Shaping a minibinder for a helical surface of catalase

The binder covers a mostly helical surface of a catalase from Fibrobacter, where exposed phenylalanine, leucine and valine side chains lie among arginines and lysines. The sequence shown may be a single domain of the enzyme. All structures and binding outcomes here come from computation, and none has been measured.

Target sequence: MFHPIRHFITITKHRNEVVRLCFKAGIGFQGLFHDLSKYSPTEFIPGARYYSGKESPNNGERRDTGMSLAWMHHKGRNKHHFEFWYDYELATKKIVPMDMPDRYIKEMFCDRIAASKTYNKAGYTQRSPLEYLEKSTAREKMTENTYRKLLYLLRLLAEKGEKETLRFVRHCKVLPLAEIAPSTSP

Starting minibinder, 70 residues: MSESSESEREFKILKFLLEQFAEEFGEDEDIEISPEEVLQFADELHDRFGADARRKAKALRIVVRIVARQ

In silico complex, binder last:
Amino acid sequence: MFHPIRHFITITKHRNEVVRLCFKAGIGFQGLFHDLSKYSPTEFIPGARYYSGKESPNNGERRDTGMSLAWMHHKGRNKHHFEFWYDYELATKKIVPMDMPDRYIKEMFCDRIAASKTYNKAGYTQRSPLEYLEKSTAREKMTENTYRKLLYLLRLLAEKGEKETLRFVRHCKVLPLAEIAPSTSP
Amino acid sequence: MSESSESEREFKILKFLLEQFAEEFGEDEDIEISPEEVLQFADELHDRFGADARRKAKALRIVVRIVARQ
Repeated sequence: MFHPIRHFITITKHRNEVVRLCFKAGIGFQGLFHDLSKYSPTEFIPGARYYSGKESPNNGERRDTGMSLAWMHHKGRNKHHFEFWYDYELATKKIVPMDMPDRYIKEMFCDRIAASKTYNKAGYTQRSPLEYLEKSTAREKMTENTYRKLLYLLRLLAEKGEKETLRFVRHCKVLPLAEIAPSTSP
Repeated sequence: MSESSESEREFKILKFLLEQFAEEFGEDEDIEISPEEVLQFADELHDRFGADARRKAKALRIVVRIVARQ
């Protein structure tokens, strides 16, 4: 069933939280443009069609049609998604991940906090975004540099909380790298 | 749909979202915006929506209201 009002409210609430976090993180003007492509017909119509309130509408679109054209459109227009940062590697002749600039890692960090709050609701804790990253396959899909920078911020969030972490991010010129075991993926 | 028509829709959505943000979070003391950030936003608005001074002024007024409440 088509749910345009519920979808609109959901994506707008999410975006507003991201913008709030971005201002505190020192990238507020960048955050004001966050997710505007979700309001285009290409992304909004499938979003409303497959809206469930329980998961991303992109999953419903994938089950119904075999892929999410809305997601493909979205990742190609939103640099805060690591999936945007893929390019041809001459040495291997493969499409591989590239390093994200720090300002977009900061936006991705804010986006993941907001998404975690939406998903976990009352169950959200300052550890929730870290726990999600650790259960995911994201390490295999990012460069070591990008993953370690994101992991550093999510660990700091888990340890110090939102206020202190955003203050750190605001004043940080070069994001530090978390210590991890070496990756086994390209 | 033309690029100009899509640009107009995008701006209307941005303006609406900025107004909602200003209303909900305009008095949040933890939000800090520098004058430099406002100028960078003005440049981005120009790059994204062209030289339409009316649109730019409307969006900037909303951002300035957020800053002024700090």

At the start, the binder's first helix lays L14, L17, L18 and F21 across the target. The following loop pairs D30 and E32 with target K24 and R170, and the second helix gathers F41, E44, L45 and R48 around target F33. Each design is made from, and compared with, the best one so far, called the template. Mutations always refer to the binder.

With R48Y, predicted affinity decreases. The arginine in the second helix rests on target F33, whereas the tyrosine design cannot be placed on the target with confidence. A rigid ring may fit this spot poorly, but there are no new contacts to confirm that.

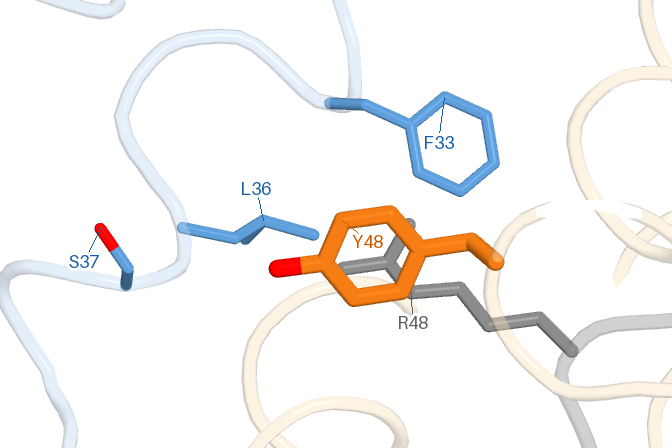
R48Y near target F33, L36 and S37, with the old side chain gray, the new one orange and target residues blue. Throughout, dashed lines are the polar contacts of just the one model drawn; only those that persist from model to model count as bonds in the text.

F21I also decreases predicted affinity. The phenylalanine lies against target V19, R20 and F23, and its replacement leaves the binding mode uncertain. Isoleucine is still hydrophobic, so its shorter reach or its branching next to the helix backbone may be responsible.

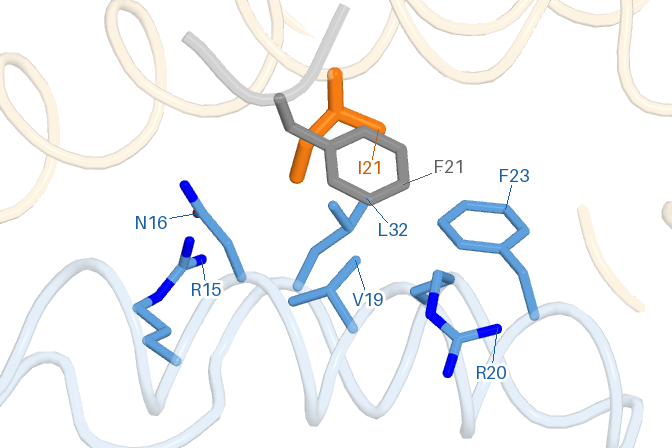
F21I beside target V19, R20 and F23.

Predicted affinity decreases for R9K+F21L+F49L. In the template, R9 touches target P41, F21 occupies the site just described, and F49 only grazes target F33. No reliable complex emerges, and the loss cannot be assigned to any one mutation.

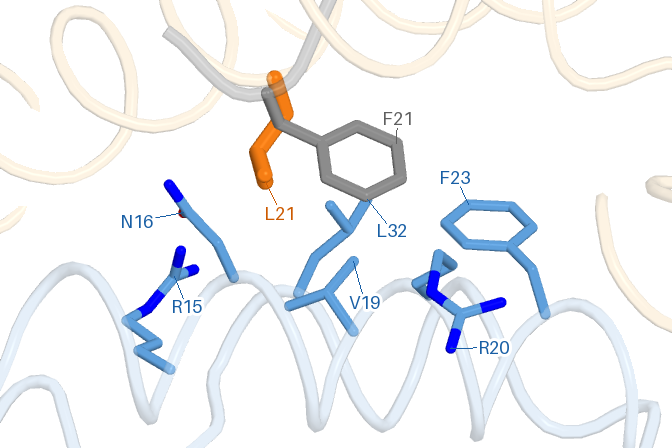
F21L with target N16, V19, R20 and F23.

L17T produces a large increase in predicted affinity. The leucine, in the first helix, lay against target T12, R15 and Y39. Threonine hydrogen bonds to target R15 and nestles against that residue, V19 and L32. It probably suits this mixed site because it offers a hydroxyl to the arginine and a methyl group to the hydrophobic neighbours. Binder E10 and I13 also gain contact with target L36, although F21 leaves target V19 and R20. This design becomes the template.

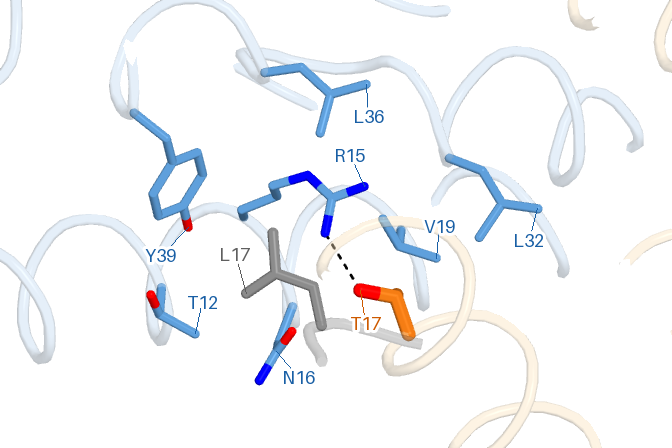
L17T among target R15, V19, L32 and Y39.

R9W+D30W+R48N leaves predicted affinity about the same. Position 9 gives up a hydrogen bond to the backbone of target Y39. Position 30 exchanges a salt bridge with target R167 and a backbone hydrogen bond to target R170 for packing on target K24, while N48 still touches target F33. The lost polar contacts seem either dispensable or offset by new packing, and the template stays.

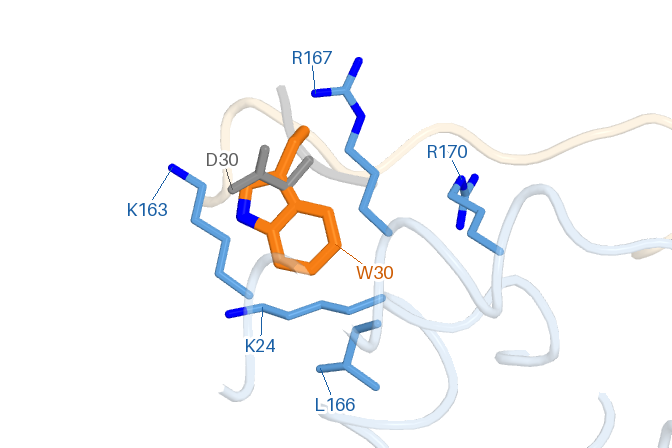
D30W near target K24, R167 and R170.

For I31Q+E32S+E37Q, predicted affinity decreases sharply. Previously I31 leaned on target F23, E32 formed a salt bridge with target R170, and E37 hydrogen bonded to the backbone of target G28. The new design has no dependable placement. Removing a hydrophobic contact and negative charge beside a basic surface could both hurt, but the effects are not separated.

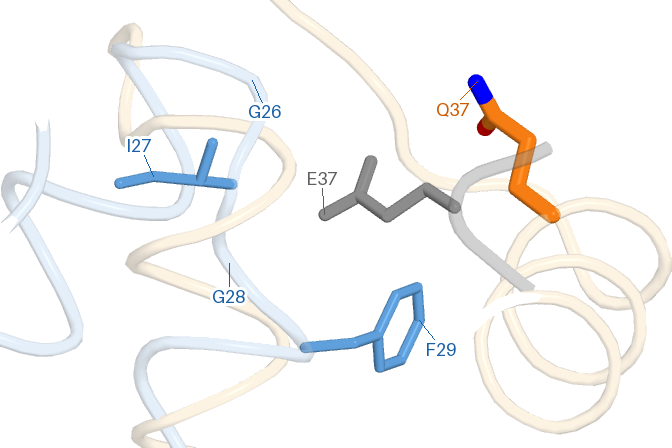
E37Q, laid onto the template's pose, near target G28 and F29.

A42R makes no appreciable difference to predicted affinity. Neither side chain at this second-helix position keeps contact with the target. The binder does shift, bringing L18 and A22 onto target F23 while E10 and I13 leave target L36. These changes may cancel, and the mutation is not kept.

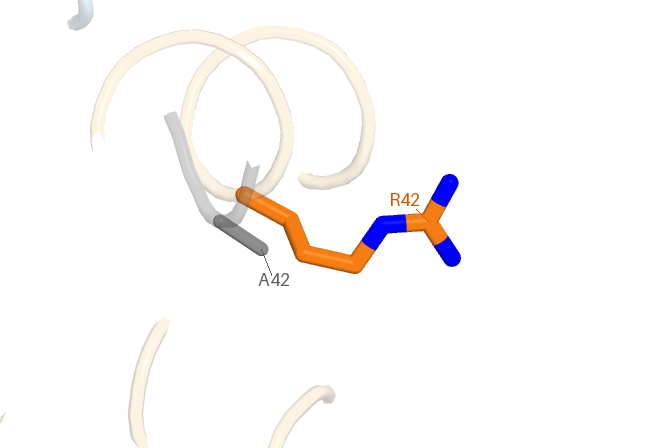
A42R, with no target residue close enough to draw.

A large decrease in predicted affinity follows F41E+E44A+L45M. Binder F41 had covered target F29, L32 and F33, with E44 and L45 also against target F33. Now the binder moves and none of the mutated positions holds the target. A charge facing that hydrophobic cluster is a likely cause, although F41E is not tested alone.

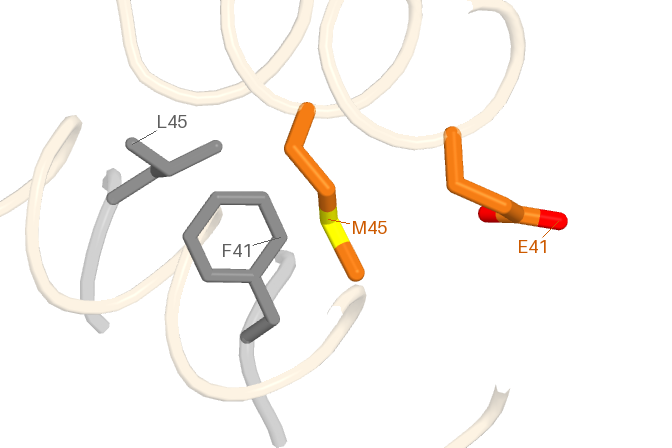
F41E and L45M, with the old binder laid onto the new pose and no target residue near enough to draw.

E10F+D30N+F49S strongly decreases predicted affinity. In the template, E10 rests on target L36, D30 engages target R167 and R170, and F49 brushes target F33 and L36. The resulting complex is too uncertain to show which mutation matters.

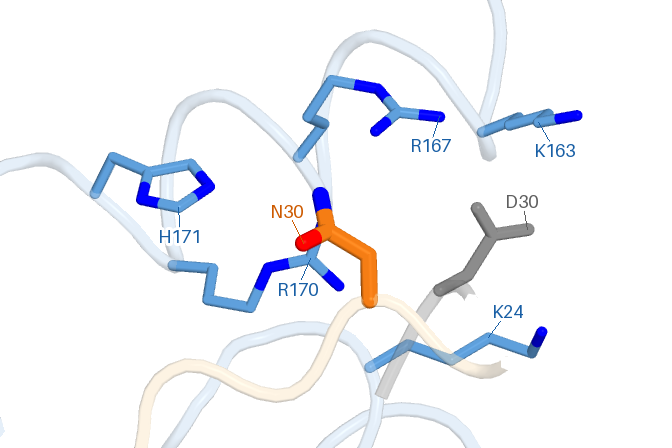
D30N, laid onto the template's pose, near target K163, R167 and R170.

With I66R, predicted affinity increases greatly. Position 66, in the third helix, has no lasting target contact before or after. Elsewhere, binder R9, I33 and E37 gain packing on target Y39, F23 and G26, respectively, while E6 leaves target P41. The effect may be indirect, perhaps through how the binder's helices settle, but the contacts do not establish a cause. I66R joins L17T in the template.

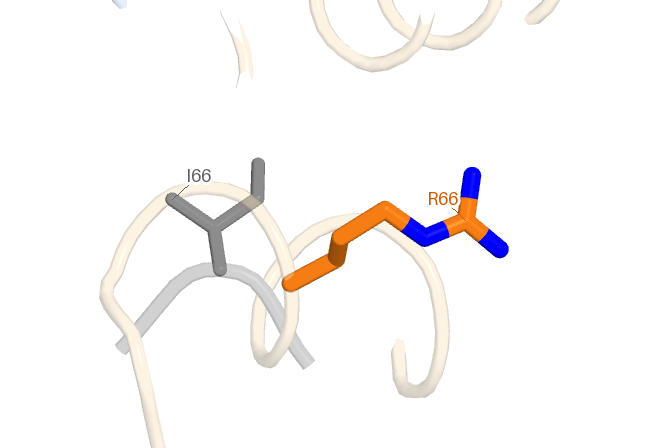
I66R, with no target residue within drawing range.

Predicted affinity increases with F21L+F25L+I31V. Positions 21 and 25 trade partners: F21 touched target F23 and F25 touched target R20, whereas L21 meets target V19 and R20 and L25 meets target F23. In the loop, V31 keeps the contact with target F23 but drops target K24. Binder E24 gains a salt bridge with target R20, and D30 comes against target K163. The smaller hydrophobic side chains may fit together better here, and all three are carried forward. F21L was earlier part of a losing combination, so a group's outcome need not apply to each member.

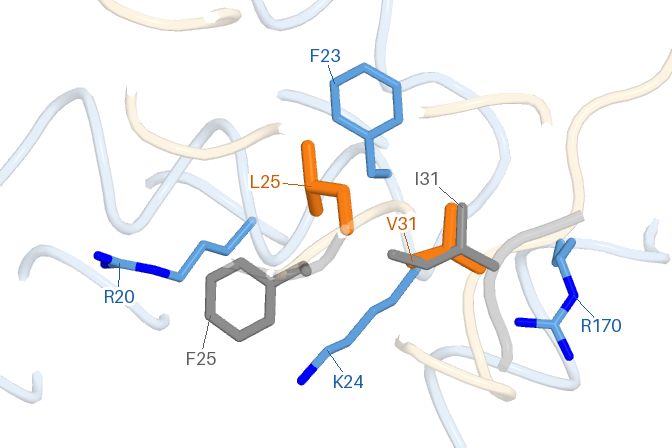
I31V and F25L near target R20, F23 and K24.

L25W brings a steep decrease in predicted affinity. Leucine touched target F23, and tryptophan reaches target R20 as well. However, binder D30 loses target K163, and the salt bridge from E32 to target R170 disappears. The bulky ring may displace the neighbouring loop, so that extra local contact costs more than it returns.

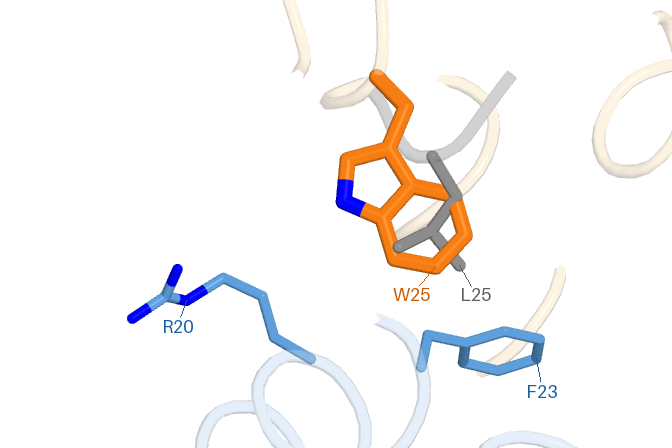
L25W beside target R20 and F23.

After R9L, predicted affinity is essentially unchanged. Both side chains lie against target Y39, which suggests that this contact needs some hydrocarbon surface but no positive charge. The template keeps R9.

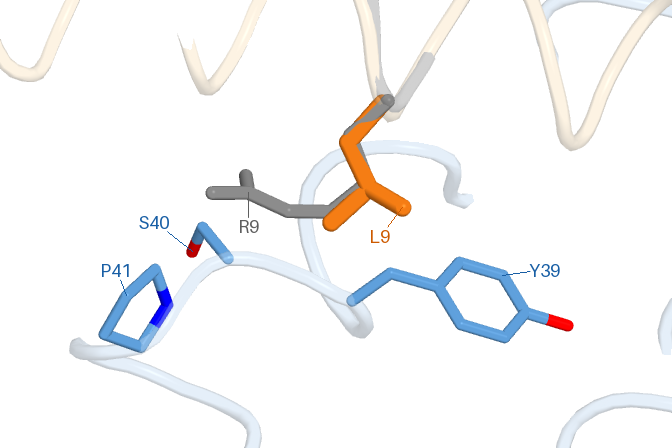
R9L near target Y39, S40 and P41.

L14Q+L21F+F41Y decreases predicted affinity by a wide margin. Each position keeps its partners, with Q14 adding target L36 and F21 adding target N16. Yet binder T17, L18 and L45 lose their packing on target R15, F23 and F33, respectively. Polar groups at 14 and 41 may be costly to bury against target L32 and F33, and the larger ring at 21 may also disturb the fit.

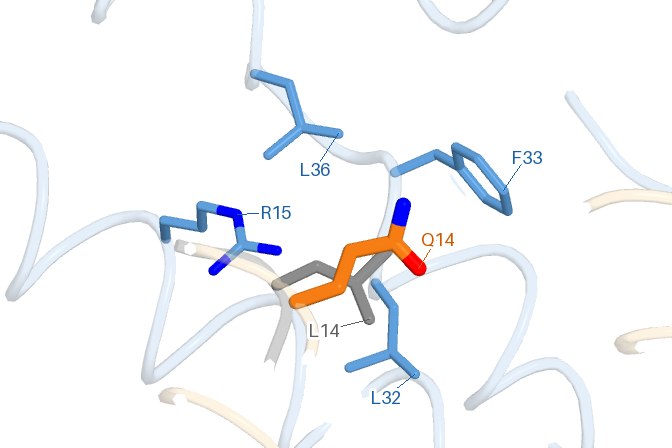
L14Q facing target L32, F33 and L36.

Predicted affinity holds steady with E23P. Neither residue makes a persistent target contact from this position in the first helix. Proline often disrupts helices, so a neutral binding prediction should not be read as assurance about folding. The mutation is not retained.

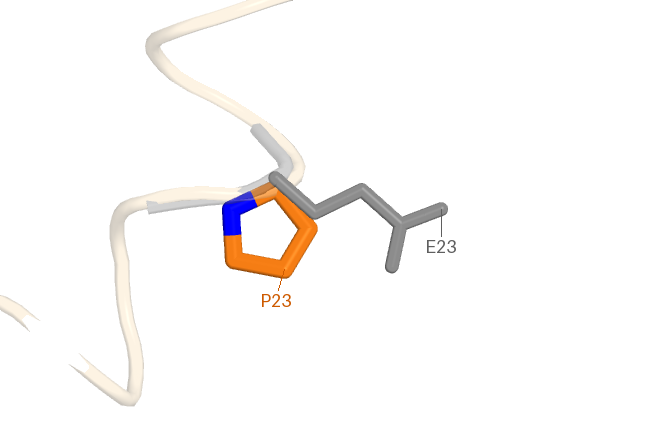
E23P, with no target residue near enough to show.

L14I leaves predicted affinity roughly level. Isoleucine preserves the contacts with target L32 and F33 and adds target L36, while binder E37 moves from target G26 to target F29. The site appears to accept either hydrophobic shape, and the template retains leucine.

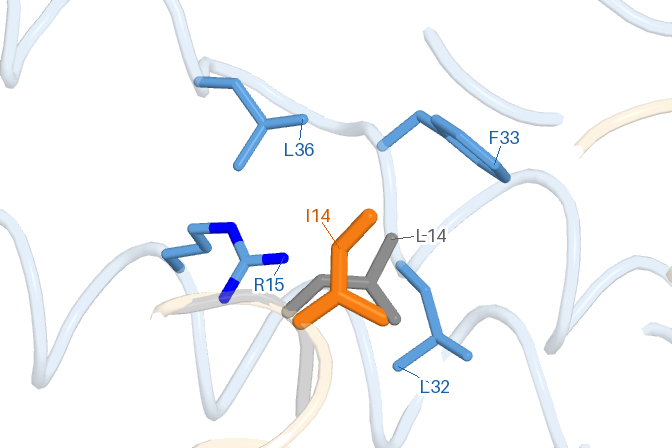
L14I beside target L32, F33 and L36.

With L45F, predicted affinity decreases. Both residues touch target F33, but binder T17 now loses target L32 and D30 loses target K163. A new hydrogen bond from E37 to the backbone of target G28 does not appear to compensate. The larger ring may nudge the rest of the interface out of place.

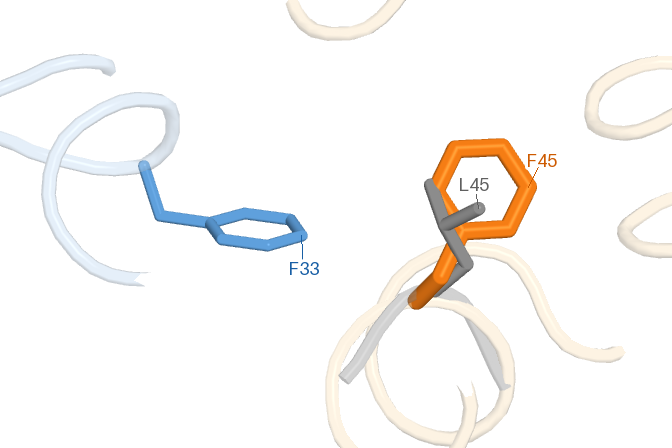
L45F next to target F33.

For E10A+D30H+L45Q, the decrease in predicted affinity is large. A10 scarcely reaches target L36, where glutamate had rested. H30 only skims target R170, giving up the backbone hydrogen bond there and the contact with target K163. Q45 stays on target F33 but presents a polar amide to it, and the salt bridge from E32 to target R170 is lost. Any of these could contribute.

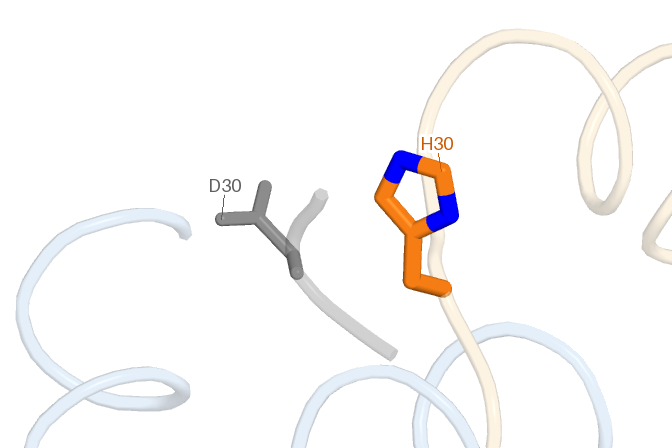
D30H, with the old binder laid onto the new pose and no target residue close enough to show.

The best design overall is L17T+F21L+F25L+I31V+I66R. Its predicted affinity is far above that of the starting binder, and its interface is modelled with confidence.

Final sequence: MSESSESEREFKILKFTLEQLAEELGEDEDVEISPEEVLQFADELHDRFGADARRKAKALRIVVRRVARQ

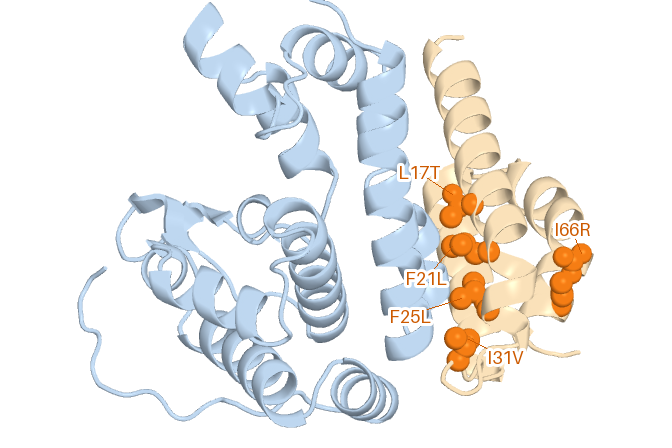
The final complex, with the target pale blue, the binder pale orange and side chains that differ from the start as orange spheres.

Against this target, the predictions favor a hydrophobic face with a well-placed polar residue: threonine at 17, hydrogen bonded to target R15. They favor moderately sized aliphatic side chains around target V19, R20 and F23, supplied together by L21, L25 and V31. The target's F29, L32 and F33 cluster is best served, among the residues tried, by leucine or isoleucine at 14, phenylalanine at 41 and leucine at 45. At the rim, acidic E24, D28 and E32 complement target R20, K24 and R170. Arginine is favored at 66 despite making no steady contact, and position 9 is tolerant.

The predictions argue against larger aromatics at 25, 45 and 48. They also disfavor combinations that put polar side chains at 14, 31, 41 or 45, and mutations that cost E32 its salt bridge to target R170, although those effects are never seen in isolation.